# A nanobody interface with a terminase-like protein

The target is a terminase-like family protein, or possibly one domain of it. Its binding site is mostly helical, with some loop residues, and mixes aromatic and polar side chains.

Target sequence: MHSTPTNLMTTASLPVDRPFFSYQHEWNSGARSRNRVLTKMRQAGADFFFAYEALNDALHTGRNQIFLGCSPAAALTVKNYMSAFLEQAAAWTHPGKIKSGKAHLELPNGAVIYFIGPESLAAALHGNVYVSEYAWADSPKNMIALAKGLSMHARYHATYYTTPSPSPEAWQEYKKLIARNSTTSMIFTAEDAATSGATLFDDEWLNTMKSELSAADWRMLFMCEWPQADKEQVA

Starting binder, a 116-residue nanobody: QLQLVESGGGLVQAGGSLRLSCTASGSVSAMGWFRQGPGKEREFVAYILVIFGTPYYADSVKGRFTISRDNAKNTLYLQMNSLKSEDTAVYYCAAQTYVNLSSLVWGKGTRVTVSS

All structures and effects on binding here are computed estimates, and none has been measured. Numbering is sequential along each chain and follows no antibody scheme; CDR1 to CDR3 are the binder's variable loops. Each mutant is made from the running best and compared with it, and its substitution is carried forward only if it ranks higher.

## The framework face

Q: True or false: p.Gly32Thr would cost the binder some predicted binding.

A: True, and the predicted loss is large. Binder Gly32, in the strand after CDR1, only grazes target Trp92, and the mutant cannot be placed reliably. Glycine has no side chain, so threonine may take up room that the tryptophan needs.

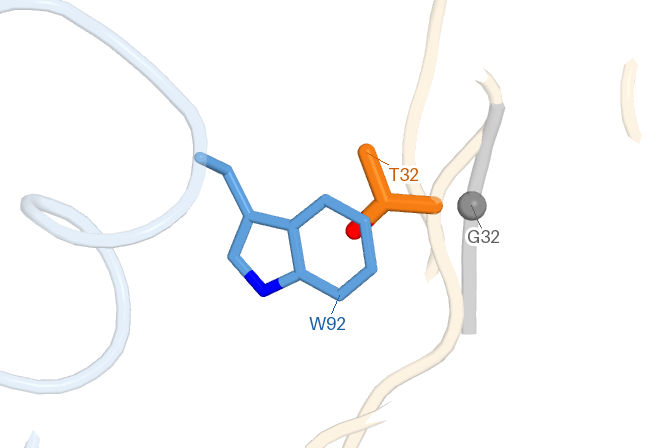
p.Gly32Thr near target Trp92, laid onto the earlier pose, with the old residue gray, the new orange and the target blue. These views use one predicted model apiece and draw its polar contacts as dashes; the text goes by what most predictions agree on, which may be fewer bonds.

Q: What does p.Tyr56Trp do to predicted affinity?

A: It raises predicted affinity greatly, and this mutant becomes the running best. Binder Tyr56, just past CDR2, hydrogen-bonds to target Asn56, whereas tryptophan lies against target Leu59 and His60. Its broader ring plausibly covers that helical surface better. Binder Ile51, Phe52 and Tyr98 also gain contacts with target His25, Asn56 and Pro19, respectively.

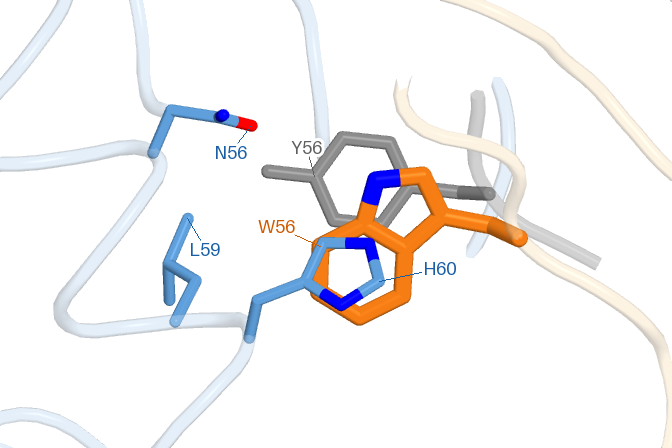
p.Tyr56Trp with target Asn56, Leu59 and His60.

## CDR3 and the neighboring sheet

Q: Does p.Val99Thr tend to improve or spoil modelled binding?

A: It improves modelled binding and joins p.Tyr56Trp in the running best. Binder Val99 in CDR3 has no lasting target contact, while threonine brushes target Asp17. Binder Leu101 meanwhile leaves target Val16. A hydroxyl may suit an acidic neighbor better than a methyl does, though so faint a contact explains little.

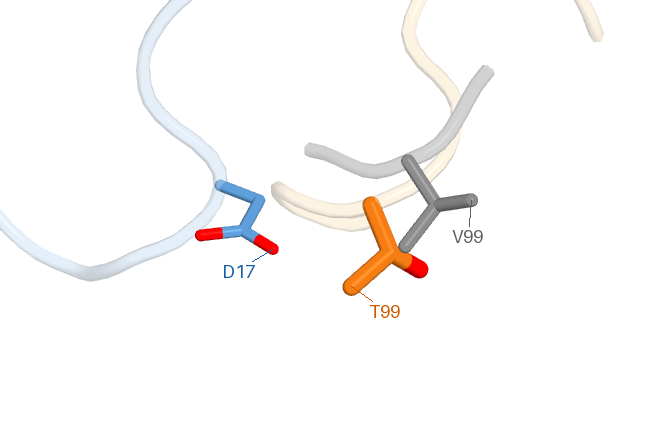
p.Val99Thr beside target Asp17.

Q: Would p.Tyr98Leu compromise the binder's predicted hold?

A: Yes, the predicted hold is far weaker. Binder Tyr98 rests on Pro19 and Phe20 in a target loop, but leucine finds no steady partner. The binder shifts, and its Ile51 loses target His25, Asn28 and Tyr52. Leucine probably lacks the reach and flat face to meet those loop rings.

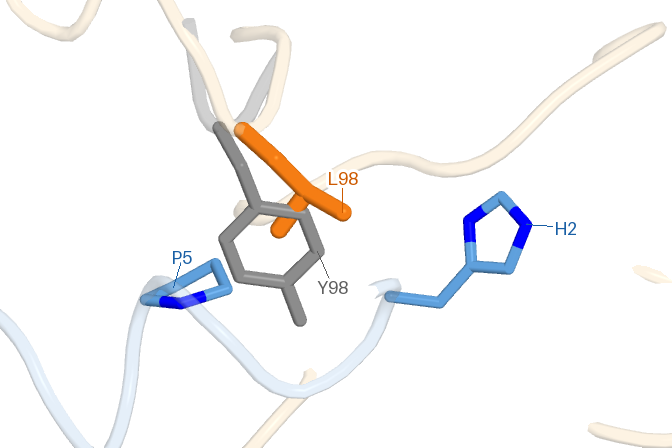
p.Tyr98Leu with target His2 and Pro5, the old binder laid onto the new pose.

Q: Does p.Tyr47Lys compromise computed recognition of the target?

A: Yes, computed recognition suffers badly. Binder Tyr47, just before CDR2, presses against target Trp92; with lysine, no dependable arrangement emerges. A flexible, charged chain is presumably a poor replacement for an aromatic wall beside tryptophan.

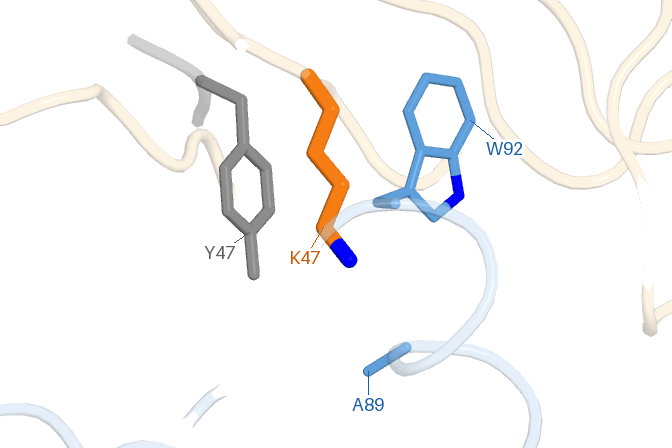
p.Tyr47Lys with target Ala89 and Trp92.

Q: True or false: p.Leu101Thr would cost the binder some predicted binding.

A: True, much predicted binding is lost. Binder Leu101 in CDR3 sits against target Leu14 and Gln88, while threonine merely skims target Ala91. The shorter, more polar side chain seems unable to fill the same space.

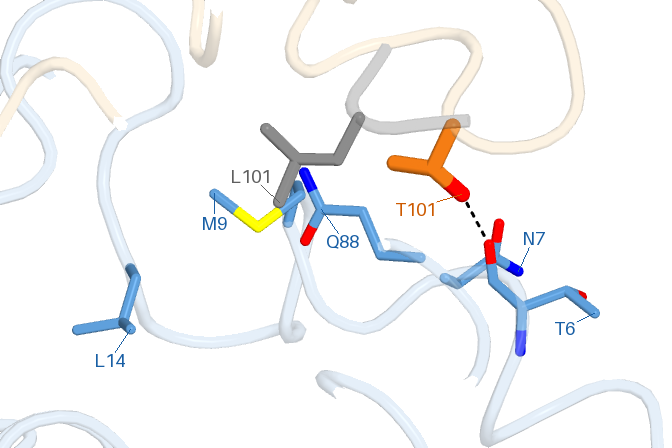
p.Leu101Thr among target residues including Leu14 and Gln88.

Q: What does p.Ser102Leu do to expected affinity?

A: It sharply reduces expected affinity. Binder Ser102 lightly touches target Glu87 and Ala91. Leucine makes fuller contact with that glutamate, but binder Trp56 loses a hydrogen bond it makes to target His60 in the running best. A greasy group beside a charge may be poor compensation.

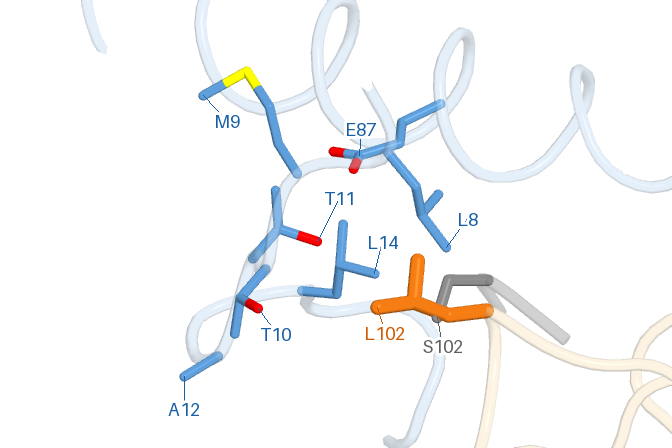
p.Ser102Leu among target residues including Met9, Leu14 and Glu87.

Q: Does p.Ala94Tyr tend to improve or spoil modelled binding?

A: It spoils modelled binding severely. Binder Ala94, at the base of CDR3, nestles against target Trp92, and the mutant has no trustworthy placement. Where a methyl already reaches the target, a whole ring probably causes crowding.

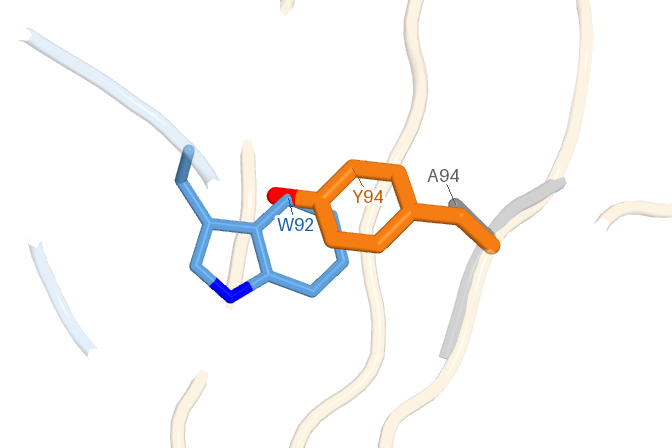
p.Ala94Tyr near target Trp92, laid onto the earlier pose.

## In and around the variable loops

Q: Would p.Leu49Pro compromise the binder's predicted hold?

A: Yes, the predicted hold loosens greatly. Binder Leu49 in CDR2 leans on target Tyr52, whereas proline hardly reaches that ring or target Gln88. Binder Ser29 loses its hydrogen bond to target Gln88, and binder Ile51 loses target His25 and Asn28. Proline restricts the backbone, so it may distort the loop as well as remove packing.

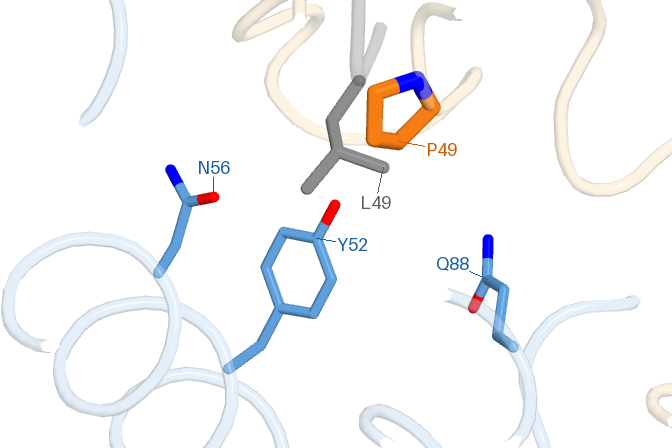
p.Leu49Pro with target Tyr52, Asn56 and Gln88.

Q: Does p.Ser103Phe compromise computed recognition?

A: Yes, computed recognition is far poorer. Neither side chain at this CDR3 position keeps contact with the target, so direct contacts do not explain the result. The binder does move: its Leu49 gains target Gln88 and its Phe52 gains target Phe48 and Phe85, while its Ile51 loses target His25, Asn28 and Tyr52.

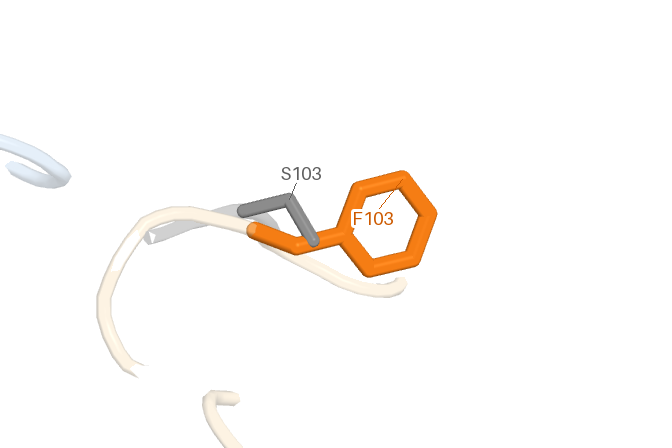
p.Ser103Phe, with the old binder laid onto the new pose.

Q: True or false: p.Trp56Val would cost the binder some predicted binding.

A: True, the predicted cost is heavy. Binder Trp56 covers target Leu59 and His60 and hydrogen-bonds to the latter; valine holds neither. As the pose changes, binder Leu49 leaves target Tyr52, and binder Ile51 leaves target Phe20 and His25. Being hydrophobic is apparently not enough without the ring's reach.

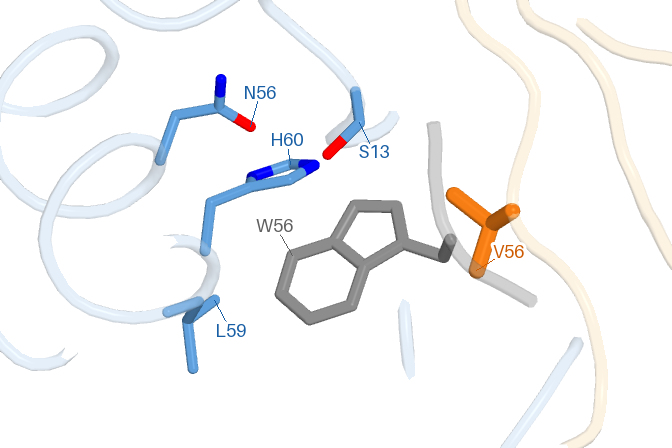
p.Trp56Val with target Ser13, Asn56, Leu59 and His60.

Q: What does p.Ala30Tyr do to predicted affinity?

A: It lowers predicted affinity steeply. Binder Ala30 in CDR1 fits against target Trp92, and tyrosine leaves the complex without a convincing pose. As at binder positions 32 and 94, added bulk likely crowds the tryptophan out.

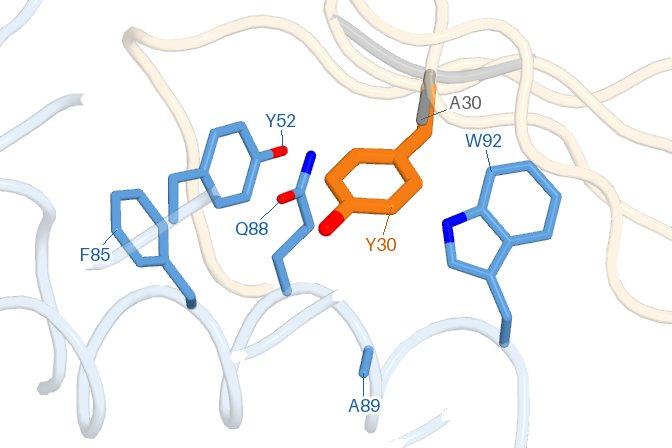
p.Ala30Tyr near target Tyr52, Gln88 and Trp92, laid onto the earlier pose.

## The CDR2 region and the base of CDR3

Q: Does p.Phe52Leu tend to improve or spoil modelled binding?

A: It spoils modelled binding by a wide margin. Binder Phe52 in CDR2 contacts target Asn28, Phe49, Tyr52, Glu53 and Asn56, and leucine keeps only the aromatic partners. Binder Ile51 also loses target Tyr52, and binder Trp56 its hydrogen bond to target His60. Leucine seems too small to span this patch.

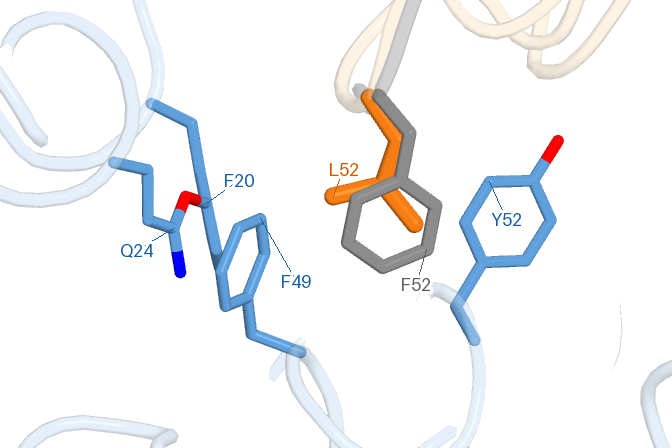
p.Phe52Leu with target Phe20, Gln24, Phe49 and Tyr52, the old binder laid onto the new pose.

Q: Would p.Phe52Tyr compromise the binder's predicted hold?

A: Yes, the predicted hold is much weaker. The new tyrosine trades all of the phenylalanine's partners for target Phe20. The binder shifts to meet target Met9 and Pro15, while its Ser29 loses target Gln88 and its Ile51 loses target Phe20 and His25. The original niche may have no room or partner for a hydroxyl.

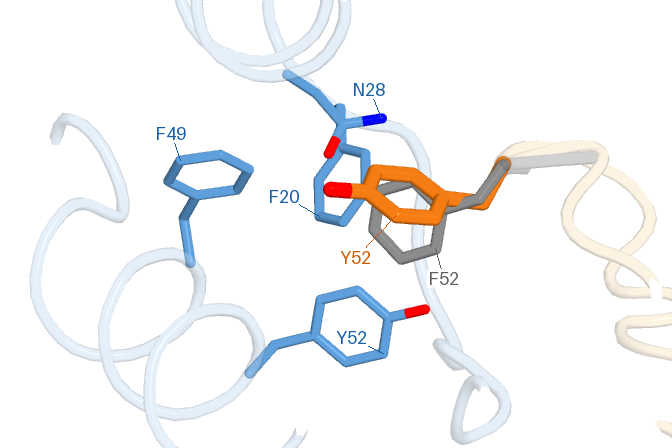
p.Phe52Tyr with target Phe20, Asn28, Phe49 and Tyr52, the old binder laid onto the new pose.

Q: Does p.Trp56Thr compromise computed recognition?

A: Yes, computed recognition falls a long way. Threonine gives up the tryptophan's contacts with target Leu59 and His60 and forms no stable replacement. The binder moves, and its Ile51 loses target His25, Asn28 and Tyr52. Since valine fares similarly, size probably matters more here than polarity.

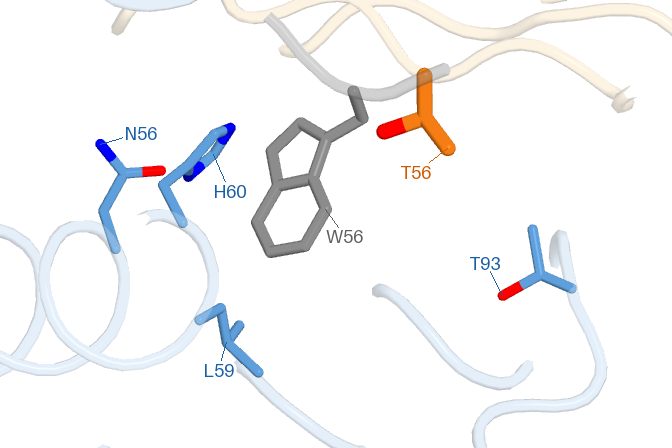
p.Trp56Thr with target Asn56, Leu59, His60 and Thr93.

Q: True or false: p.Phe52Lys would cost the binder some predicted binding.

A: True, predicted binding drops drastically. Binder Phe52 lodges among target Phe49, Tyr52 and their polar neighbors, but the lysine mutant finds no credible pose, despite the opposite charge of nearby target Glu53. Together with leucine and tyrosine, this suggests a need for a wholly nonpolar ring.

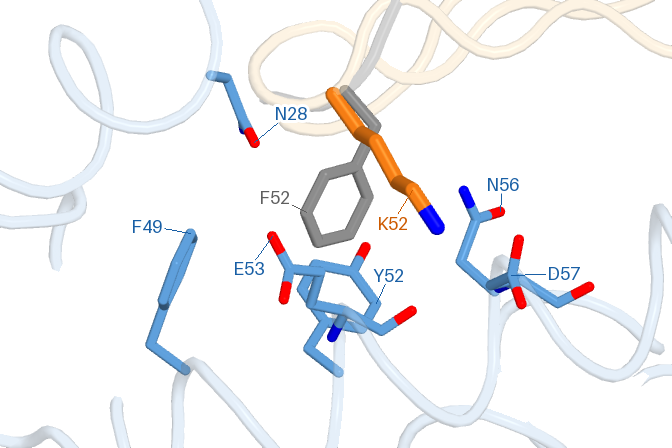
p.Phe52Lys near target Phe49, Tyr52 and Glu53, laid onto the earlier pose.

Q: What does p.Ala95Met do to expected affinity?

A: It raises expected affinity, and this mutant becomes the running best. At this position at the base of CDR3, alanine and methionine both only graze target Trp92, so the contacts do not explain the gain. Methionine might support the loop from within the binder, but that is conjecture.

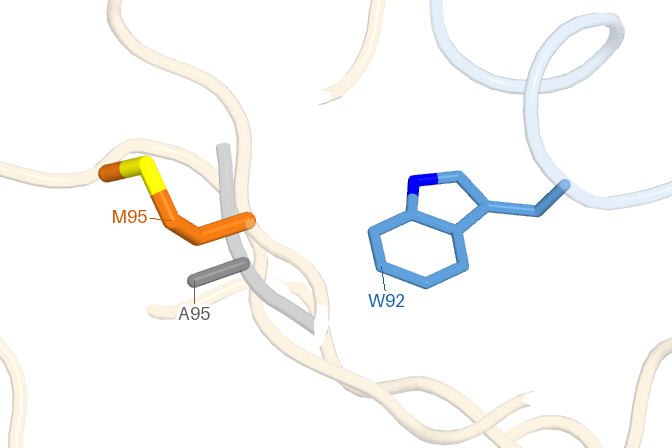
p.Ala95Met beside target Trp92.

## The whole interface

The overall best is p.Tyr56Trp+p.Ala95Met+p.Val99Thr, which ranks far above the start and has a confidently predicted interface.

Its sequence: QLQLVESGGGLVQAGGSLRLSCTASGSVSAMGWFRQGPGKEREFVAYILVIFGTPWYADSVKGRFTISRDNAKNTLYLQMNSLKSEDTAVYYCAMQTYTNLSSLVWGKGTRVTVSS

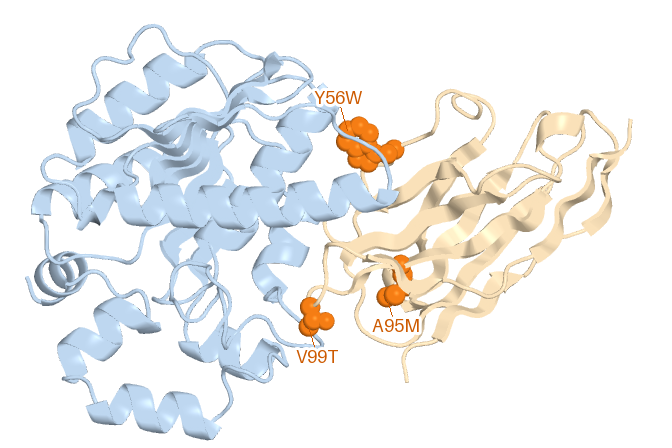
The final complex, with the target pale blue, the binder pale orange and the side chains that differ from the start as orange spheres.

The predictions favor a pocket around target Trp92, lined by binder Phe34, Phe44, Tyr47 and Leu104 and apparently kept open by the small Ala30, Gly32 and Ala94. Beside it, target Gln88 forms hydrogen bonds with binder Ser29, Gln96 and the backbone of Leu101.

On the target's helices, they favor binder Leu49 and Ile51 against target Tyr52, phenylalanine at binder position 52, and tryptophan at binder position 56 to reach target Leu59 and His60. Binder Ile51 is never substituted, but it loses contacts in many poorer mutants. In CDR3, they prefer aromatic Tyr98 against target Pro19 and Phe20, hydrophobic Leu101 and, for less clear reasons, Met95 and Thr99.

The binder changes they disfavor are bulk at positions 30, 32 and 94, lysine at 47 or 52, proline at 49, a hydroxyl on the ring at 52, smaller side chains at 52, 56, 98 or 101, and large hydrophobic replacements for Ser102 or Ser103.